# Design review: a helical minibinder against RsfS

The target is ribosomal silencing factor RsfS from an Omnitrophica bacterium. The site poses a problem of mixed chemistry: aromatic and aliphatic side chains lie among charged groups and exposed loop backbone, so a binder has to cover greasy surface without stranding the polar groups around it.

Target sequence: MKIKDKVYLIAQAALDKKAKDIVILDMKRPTQICDFFIIASGSSVRQVKAISDNIEDKTRQEGIRPLHIEGYNEGSWVLLDYHDIVVHVFVDEKRDFYDLERLWADARKAVFNDREIKAASRVS

Starting design, 82 residues: MSKELLKKVAEIRKKMIDSPPEKIEKYKDEIDELMDEADSDERPFLYFVFVVPGPERMKDLSAEEIKEIRKRILEFVERLLR

In silico complex, binder last:
């Protein structure tokens, strides 16, 4: 599976569980720390865990496993390390505090939502 | 997130920037101790700043790319201190 297909799979899995403010950062240009960040919010610890569970479930169905998952038990920031893709699922308070988007504001940024999904489908 | 933890992380990251890439192993015990002692809500932060990118990705990066990653991570930690 190509890297952008993996990004789409993960972002869609988050959206299916009602994640909000899903943002994709193309990291290769600024730092090469990974290829992409995917950043999303849940409204509660319970929803952050549900979003994280669905991401892992949908990626597992495609034979893709994370190298590591950190912070799941606490659920205020779940980091899913997919090697070239690093996924961050936050409650709003933690997302605002760490503000990863600000530090990497020079990365190319896409917003993933229902309109973005529909627009992407029509391009091809 | 305590200011004390952030200061310790910044200190280690500063030392790593000044160290040759092949000498980074000497900080492993200190990092492992921080990870082991961390509160559950601090663990994603410590993983992000010390473990990402992992060793497989690091093998494919130039010295200049590694230096840029280390600089960005230190800037991140220092911003949280302010």
């Amino acid at each position: 599976m190509k890297i952008k297909d993996k990004v789409y799979l993960i972002a869609q899995a988050a959206l299916d569980k009602k994640a909000k403010d899903i943002v994709i950062l193309d990291m290769k240009r600024p730092t090469q720390i990974c290829d992409f960040f995917i950043i999303a919010s849940g409204s509660s610890v319970r929803q952050v865990k549900a979003i994280s569970d669905n991401i892992e479930d949908k990626t597992r169905q495609e034979g893709i496993r994370p190298l590591h998952i950190e912070g799941y038990n606490e659920g205020s920031w779940v980091l899913l390390d997919y090697h070239d893709i690093v996924v961050h699922v936050f409650v709003d308070e933690k997302r605002d505090f760490y503000d990863l988007e600000r530090l990497w504001a020079d990365a190319r940024k896409a917003v993933f939502n229902d309109r973005e999904i529909k627009a992407a489908s029509r391009v091809s | 997130m305590s200011k004390e933890l952030l200061k310790k992380v910044a200190e280690i990251r500063k030392k790593m920037i000044d160290s040759p890439p092949e000498k980074i192993e000497k900080y492993k015990d200190e990092i492992d101790e921080l990870m082991d002692e961390a509160d559950s809500d601090e663990r994603p932060f410590l993983y992000f700043v010390f473990v990402v990118p992992g060793p497989e990705r690091m093998k494919d990066l130039s010295a200049e790319e590694i230096k840029e990653i280390r600089k960005r991570i230190l800037e991140f930690v220092e911003r949280l201190l302010r």

All structures and binding outcomes here come from prediction, with nothing measured in the lab. Each candidate is compared with the working design, the best one so far, and substitutions always refer to the binder.

## 1. p.Ile24Ala

Ile24, in the binder's second helix, makes no lasting contact with the target. Shortening it leaves predicted binding unchanged. Ala24 is also out of contact, which probably explains the indifference, and the starting sequence remains the working design.

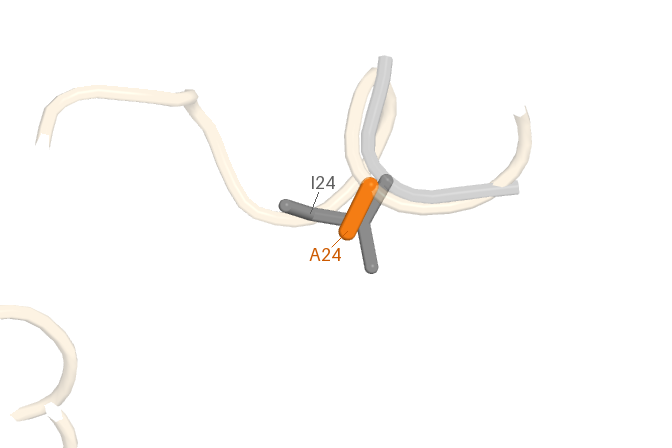
The p.Ile24Ala site, with the old side chain gray and the new one orange; target residues, blue in these close-ups, are too distant to appear. The close-ups each come from a single predicted structure, whose polar contacts are dashed; only those that persist from model to model count as bonds in the text.

## 2. p.Tyr47Asp, p.Glu68Asp and p.Phe76Leu

Tyr47, in helix 3, lies against target His68, Glu70 and Leu79 and hydrogen-bonds to Asp81. In helix 5, Glu68 touches target Thr31, while Phe76 covers target Tyr98, Leu100 and Leu103.

The candidate is level by the score and is set aside. Asp47 hydrogen-bonds to target His68 but sits near the like charge of Glu70. Asp68 still meets target Thr31, and Leu76 reaches only Leu103. A new salt bridge from binder Arg57 to target Asp81 may offset the losses.

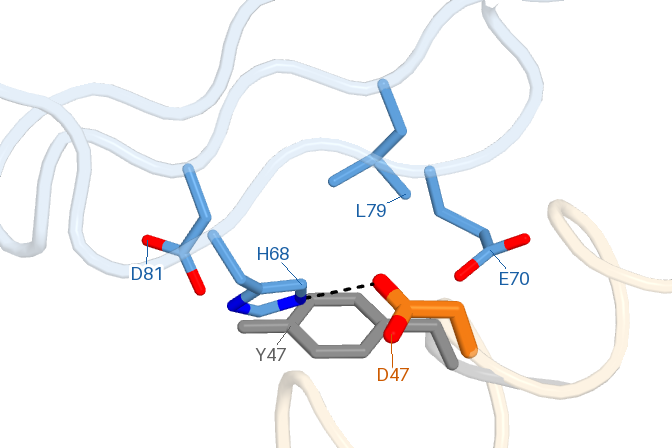
The p.Tyr47Asp substitution beside target His68, Glu70, Leu79 and Asp81.

## 3. p.Pro44Asn, p.Phe48Val and p.Arg72Lys

Pro44 rests on target Glu70, Gly71 and Trp77. Phe48, also in helix 3, fills a hydrophobic hollow that includes target Phe37, Trp77, Leu79 and Leu100. Arg72, in helix 5, touches target Thr31 and Trp104, hydrogen-bonds to the Leu103 backbone and pairs with Asp106.

The modelled interaction holds steady, and nothing is adopted. Asn44 hydrogen-bonds to the backbone of target Trp77, Val48 touches only that tryptophan, and Lys72 keeps just the salt bridge. The contacts do not explain why so much lost packing costs so little.

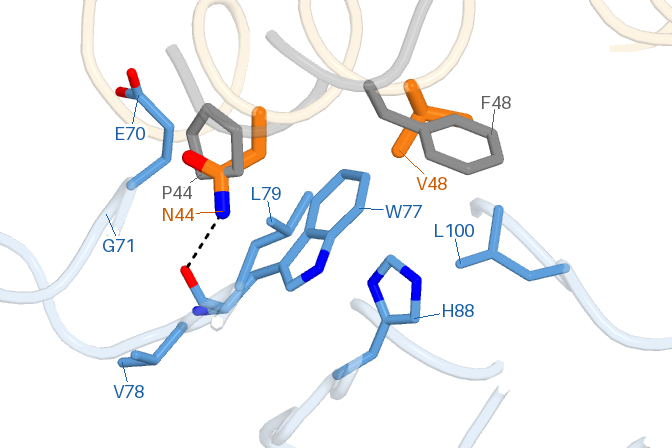
The p.Phe48Val and p.Pro44Asn substitutions near target Glu70, Trp77, Leu79 and Leu100.

## 4. p.Lys7Arg

Lys7 sits in helix 1 with no target partner. The calculation shows no preference, so lysine stays. Arg7 preserves the charge and likewise finds nothing to engage.

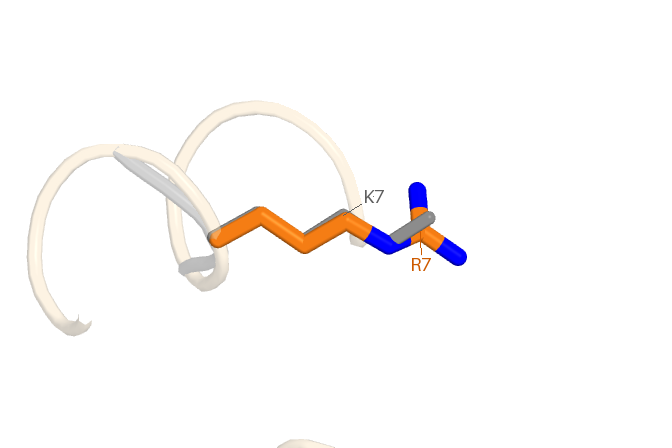
The p.Lys7Arg site, with no target residue near enough to draw.

## 5. p.Glu68Met

Binder Glu68 leans on Thr31 in a target loop. The predicted effect of methionine is neutral, and it is not kept. Met68 only grazes target Pro30, apparently too little contact for a hydrophobic side chain to pay off.

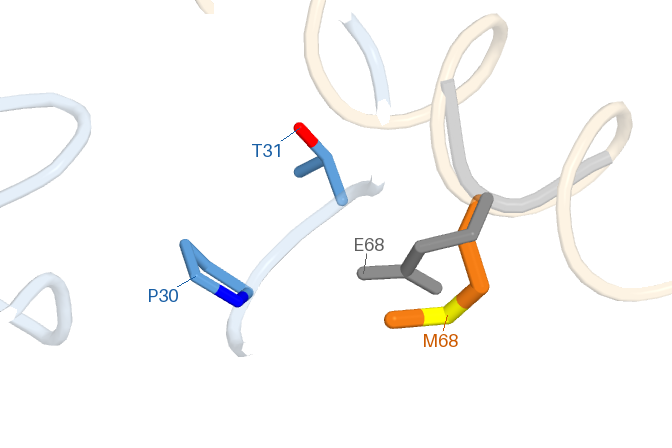
The p.Glu68Met substitution next to target Pro30 and Thr31.

## 6. p.Glu68Arg

This substitution reverses the charge of the same residue beside target Thr31. Predicted binding is about the same, so Glu68 remains. Arg68 merely brushes target Pro30. With acidic, neutral and basic residues all tolerated, the position seems peripheral.

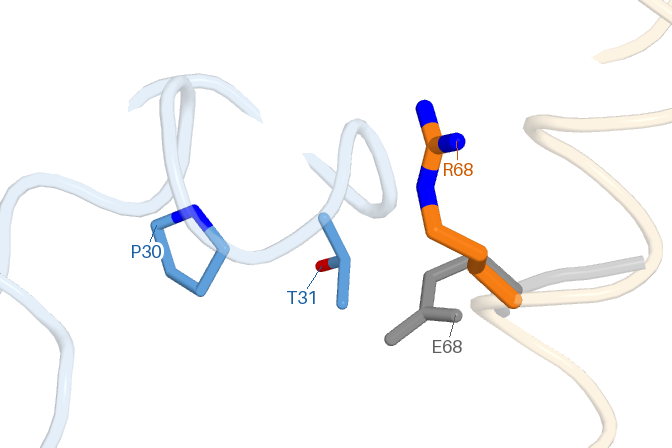
The p.Glu68Arg substitution alongside target Pro30 and Thr31.

## 7. p.Phe45Asp, p.Glu65Gly and p.Arg72Val

Phe45, in helix 3, packs against target Trp77 and Tyr98. Glu65, in helix 5, touches target Gln32, and Arg72 bridges to target Asp106.

This candidate is predicted to bind worse and is dropped. Asp45 keeps both aromatic neighbours and hydrogen-bonds to target Tyr98, Gly65 loses contact, and Val72 meets target Leu103 and Trp104 without any polar bond. A carboxylate between rings, a helix-loosening glycine and the missing salt bridge could each contribute.

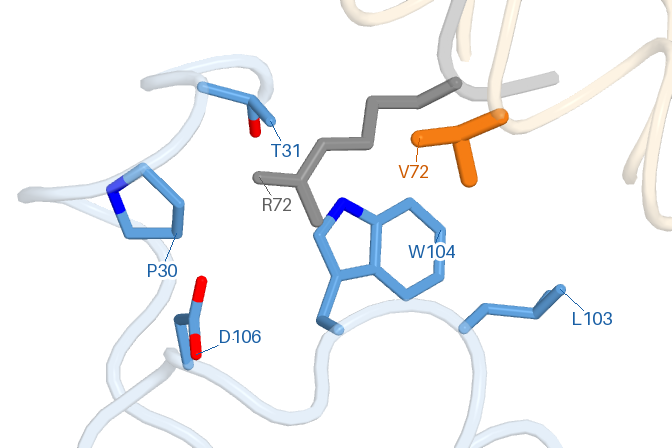
The p.Arg72Val substitution among target Thr31, Leu103, Trp104 and Asp106.

## 8. p.Pro44Asn, p.Leu61Ala and p.Arg72Phe

Pro44 sits against target Glu70, Gly71 and Trp77, the loop residue Leu61 touches target Gln32, and Arg72 pairs with target Asp106.

The modelled interaction gets weaker, and the working design stands. Asn44 hydrogen-bonds to the backbone of all three neighbours, Ala61 falls out of reach, and Phe72 lies on target Pro30 and Trp104. Candidate 3 tolerates Asn44, so suspicion falls on the other two. Both uncharged replacements of Arg72 accompany a decline while lysine does not, suggesting that the salt bridge matters.

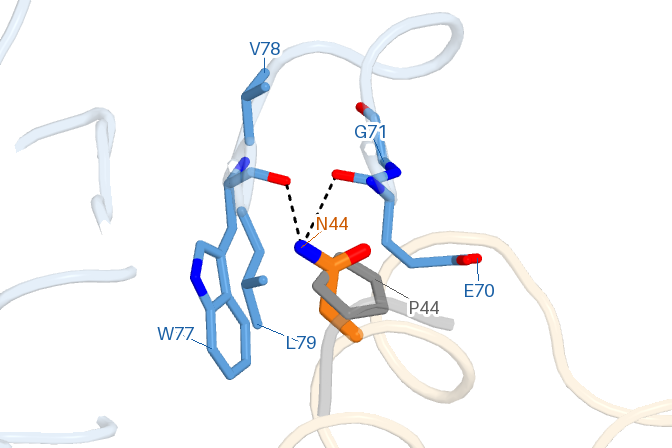
The p.Pro44Asn substitution facing target Glu70, Gly71 and Trp77.

## 9. p.Glu11Asp

Glu11 belongs to helix 1 and has no stable target contact. Aspartate is neither favored nor disfavored by the calculation and is not retained. It carries the same charge and also stays clear of the interface.

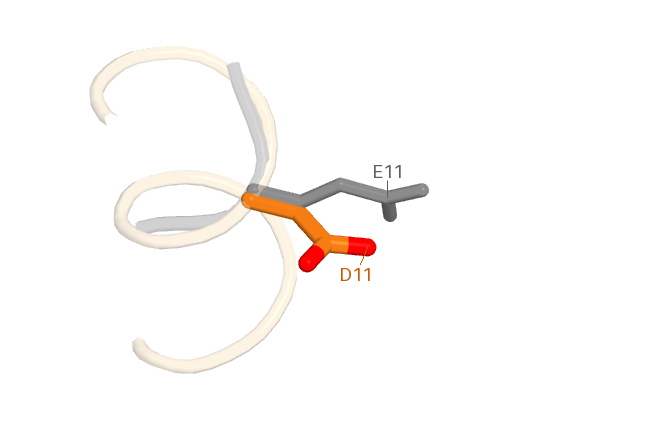
The p.Glu11Asp site, with no target residue in drawing range.

## 10. p.Phe45Trp, p.Phe76Glu and p.Arg79Met

Phe45 contacts target Trp77 and Tyr98, and Phe76 covers target Tyr98, Leu100 and Leu103. Arg79, in helix 5, hydrogen-bonds to the backbone of target Tyr98 and Asp99.

The predicted effect is strongly negative, and the candidate is discarded. Trp45 retains both partners, though binder Phe48 loses target Trp77 and Leu79. Glu76 reaches only target Leu103, and Met79 trades its hydrogen bonds for contact with target Arg102. Leucine at 76 has equally little reach yet is tolerated, so placing charge on this greasy patch is a plausible cause. Crowding by Trp45 is another.

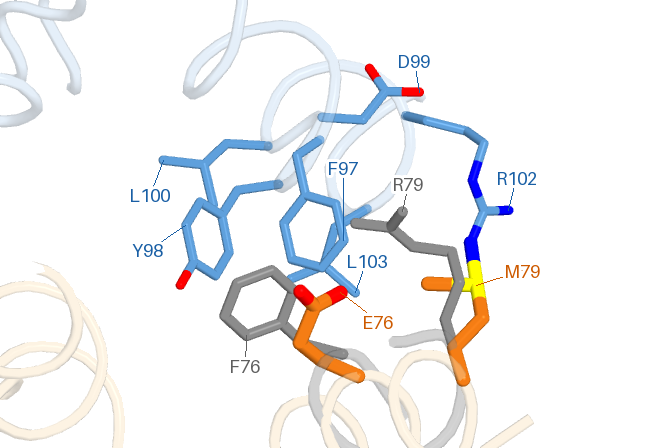
The p.Phe76Glu and p.Arg79Met substitutions against target Tyr98, Asp99, Leu100, Arg102 and Leu103.

## 11. p.Arg43Lys, p.Tyr47Ser and p.Phe48Val

Along helix 3, Arg43 forms a salt bridge with target Glu70, Tyr47 hydrogen-bonds to target Asp81, and Phe48 occupies the hydrophobic hollow.

The score is essentially unmoved, and none is carried forward. Lys43 touches target Glu70 without the bridge, Ser47 scarcely reaches its neighbours, and Val48 meets only target Trp77. Binder Arg57 again picks up target Asp81, perhaps compensating. The prediction has now accepted a small residue at 48 twice.

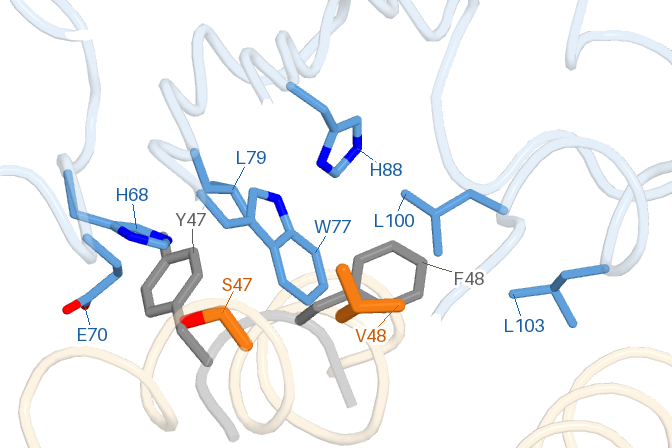
The p.Phe48Val and p.Tyr47Ser substitutions over target His68, Glu70, Trp77, Leu79 and Leu100.

## 12. p.Asp41Arg, p.Arg57Val and p.Glu75Met

Asp41, in helix 3, touches target Glu74 and pairs with Lys94. Arg57, in helix 4, hydrogen-bonds to the target backbone from Gln32 to Cys34 and bridges to Asp35 and Asp84. Glu75, in helix 5, skims target Leu103.

Predicted binding is no different, so the working design continues. Arg41 keeps only target Glu74, Val57 touches only target Ile33, and Met75 makes no lasting contact. The lost salt bridges may be worth little because water competes for such charges.

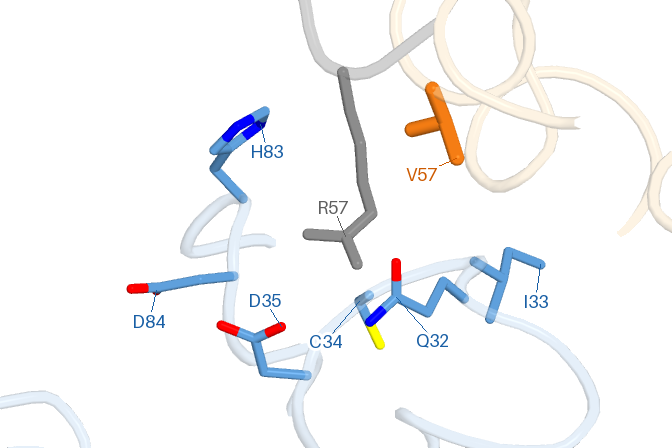
The p.Arg57Val substitution near target Gln32, Ile33, Cys34, Asp35 and Asp84.

## 13. p.Arg13Leu, p.Ser40Pro and p.Phe76Trp

Arg13, in helix 1, has no target partner. Ser40, early in helix 3, touches target Glu74, and Phe76 lies across target Tyr98, Leu100 and Leu103.

The candidate is predicted to bind better and becomes the working design, with all three substitutions. Leu13 stays out of contact, and Pro40 keeps target Glu74. Trp76 preserves the hydrophobic packing and adds a hydrogen bond to the backbone of target Tyr98, while binder Asp41 gains one to target Ser76. An indole suits a greasy patch bordered by a carbonyl, but proline may also steady the start of its helix, and the gain cannot be assigned to one substitution.

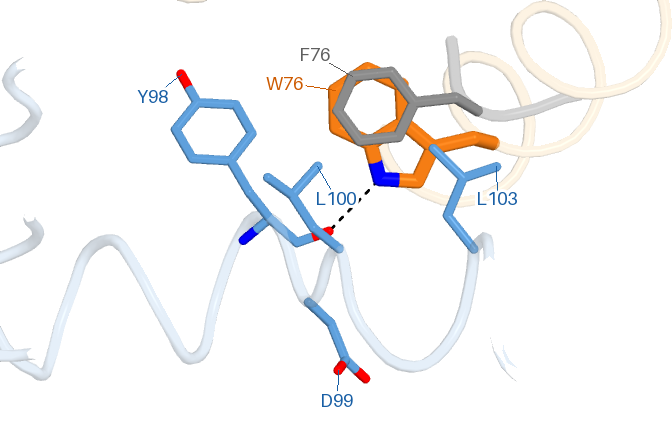
The p.Phe76Trp substitution with target Tyr98, Asp99, Leu100 and Leu103.

## 14. p.Pro44Val, p.Tyr47Lys and p.Leu80Tyr

Pro44 rests on target Glu70, Gly71 and Trp77. Tyr47 now contacts target His68, Leu79 and Asp81, and Leu80, in helix 5, packs against target Phe97 and Tyr98.

By the score this candidate is greatly inferior, and it is rejected. Val44 exchanges target Gly71 for Leu79, and Lys47 leaves its old partners for a salt bridge with target Glu70. Tyr80 hydrogen-bonds to the backbone of target Phe97 and Tyr98 but packs only against Phe97. Binder Phe45 also loses target Trp77. The new polar bonds probably fail to repay disturbed packing, though no single culprit is isolated.

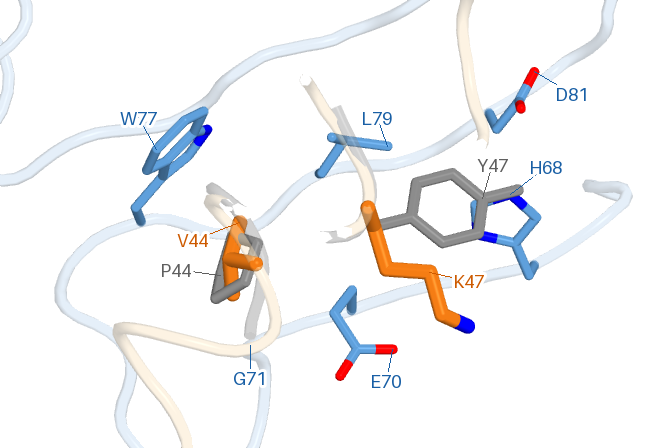
The p.Pro44Val and p.Tyr47Lys substitutions near target His68, Glu70, Trp77, Leu79 and Asp81.

## 15. p.Asp41Phe, p.Arg57Gln and p.Arg79Leu

Asp41 bonds to target Ser76 and Lys94, and Arg57 bridges to target Asp35 and Asp84. Arg79 now sits near the like charge of target Arg102.

The calculation rates the two designs alike, and the working design is kept. Phe41 touches target Glu74, Gln57 only skirts target Gln32, Ile33 and His83, and Leu79 of the binder has no steady partner. Relief of repulsion may balance the lost bonds, or these polar contacts may simply count for little.

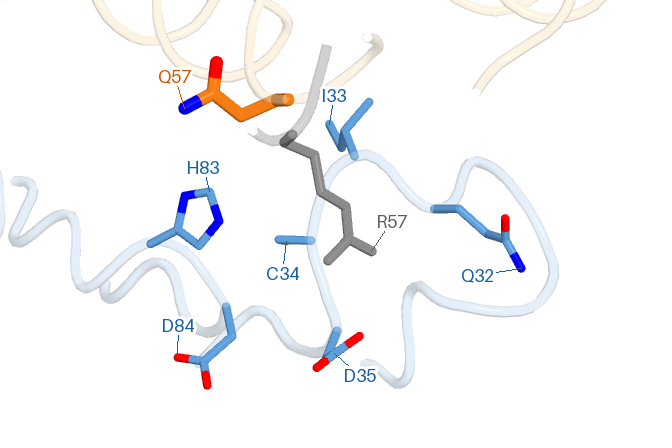
The p.Arg57Gln substitution beside target Gln32, Ile33, Asp35, His83 and Asp84.

## 16. p.Met1Glu, p.Arg57Trp and p.Glu65Asp

The terminal Met1 lies on target Phe97 and Tyr98, Arg57 pairs with target Asp35 and Asp84, and Glu65 now makes only glancing contact with target Gln32.

The modelled interaction is comparable, and the substitutions go no further. Glu1 forms a salt bridge with target Lys94, Trp57 packs against target Ile33 and hydrogen-bonds to the Thr31 backbone, and Asp65 loses contact. Three unlike replacements now suggest that position 57 is permissive.

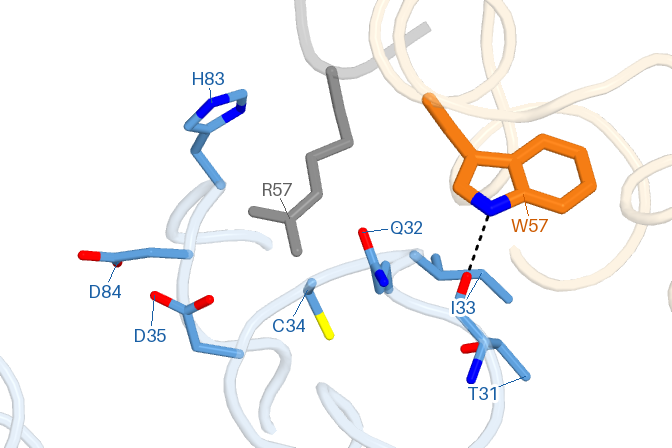
The p.Arg57Trp substitution near target Thr31, Gln32, Ile33, Asp35 and Asp84.

## 17. p.Glu65Lys

Binder Glu65 hardly reaches target Gln32. Lysine is favored by the calculation and joins the working design. Lys65 hydrogen-bonds to the backbone of target Pro30 and packs against Thr31, while binder Met58 gains target Ile33 and binder Arg72 loses its backbone bond to target Leu103.

As the only substitution, this one earns the credit. Its long chain and amine probably let it donate to a loop carbonyl, which the side chains of glutamate, aspartate and glycine cannot do.

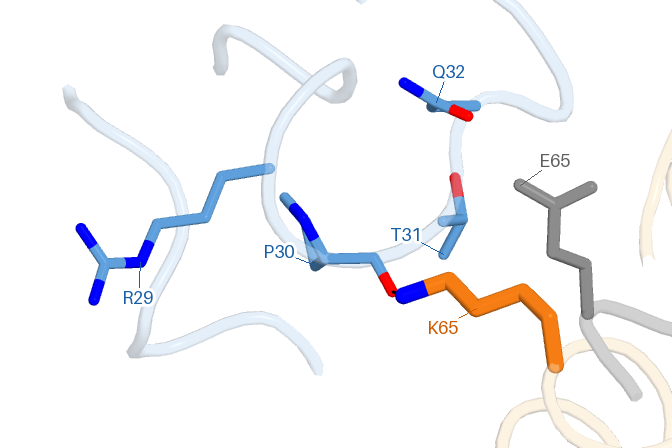
The p.Glu65Lys substitution by target Arg29, Pro30, Thr31 and Gln32.

## 18. p.Leu81Ala

Leu81, near the end of helix 5, does not steadily touch the target. The predicted effect is negligible, and leucine remains. Ala81 makes no contact either and, being a good helix former, presumably leaves the structure intact.

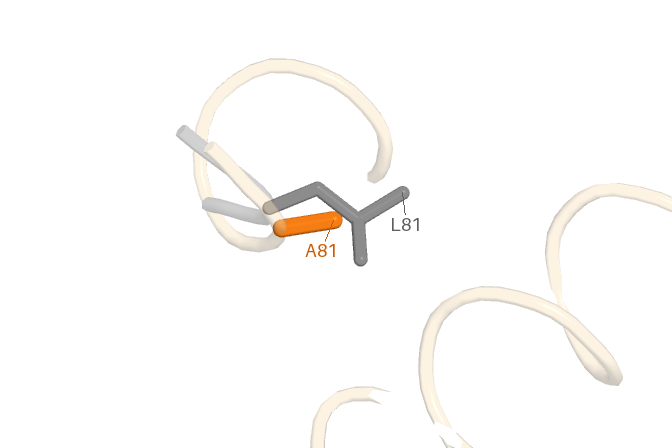
The p.Leu81Ala site, with no target residue close enough to show.

## 19. p.Glu30Asp, p.Phe48Tyr and p.Pro53Leu

Glu30, in helix 2, has no target partner. Phe48 contacts target Phe37, Trp77, His88, Leu100 and Leu103, and the loop residue Pro53 grazes target Ile33.

The candidate is predicted to bind about as well and is not adopted. Asp30 stays out of contact. Tyr48 keeps the packing, adds target Leu79 and hydrogen-bonds to Trp104, which binder Leu53 also touches. The cost of burying a hydroxyl may cancel these gains.

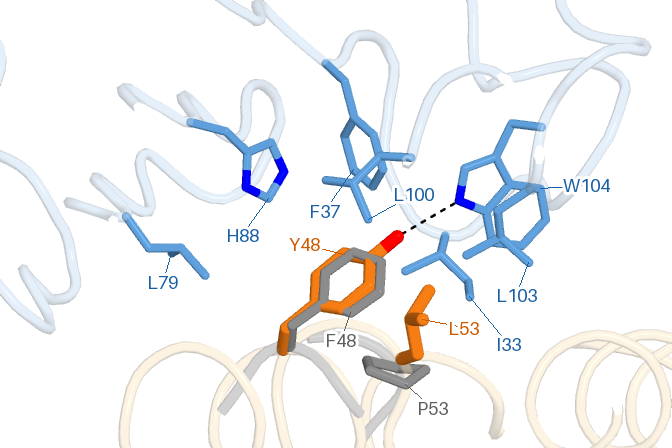
The p.Phe48Tyr and p.Pro53Leu substitutions among target Ile33, Phe37, Leu79, Leu100 and Trp104.

## The resulting design

The best design is candidate 17, carrying p.Arg13Leu, p.Ser40Pro, p.Phe76Trp and p.Glu65Lys. It is predicted to bind far better than the starting design, and its modelled interface is confident.

Final sequence: MSKELLKKVAEILKKMIDSPPEKIEKYKDEIDELMDEADPDERPFLYFVFVVPGPERMKDLSAEKIKEIRKRILEWVERLLR

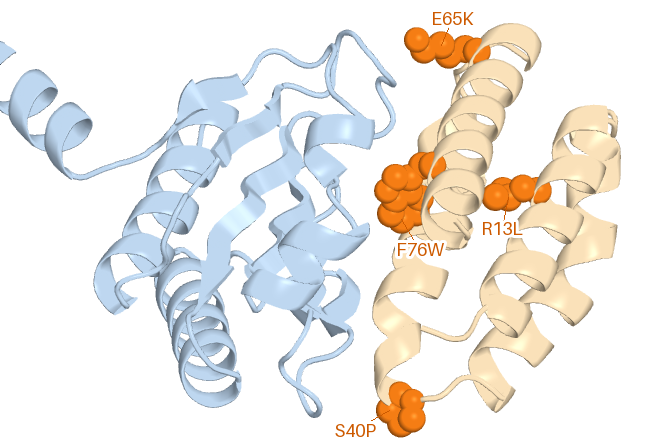
The final complex, with the target pale blue, the binder pale orange and side chains that differ from the start as orange spheres.

## What the predictions favor

Binder helices 3 and 5 carry most of the interface. Over target Tyr98, Leu100 and Leu103, the predictions favor a hydrophobic residue at binder position 76, with tryptophan, which also bonds to the backbone, in the best design. At 65 they favor lysine reaching the target Pro30 backbone, the only gain traced to one substitution. A positive charge at 72, facing target Asp106, appears worth keeping.

Binder Phe45 and Leu80, against target Trp77, Phe97 and Tyr98, are best left alone, since every candidate altering either is disfavored, although always alongside other substitutions. Binder Tyr47 and Phe48 make broad contact yet tolerate some smaller residues. Positions 41, 57 and 68 accept varied chemistry, and single substitutions away from the interface show no predicted benefit.

With the same caution about combined substitutions, the predictions argue against acids at binder positions 45 and 76, uncharged residues at 72, and the pairing of Val44 with Lys47 and Tyr80. New polar bonds look most useful when they add to the hydrophobic packing already in place.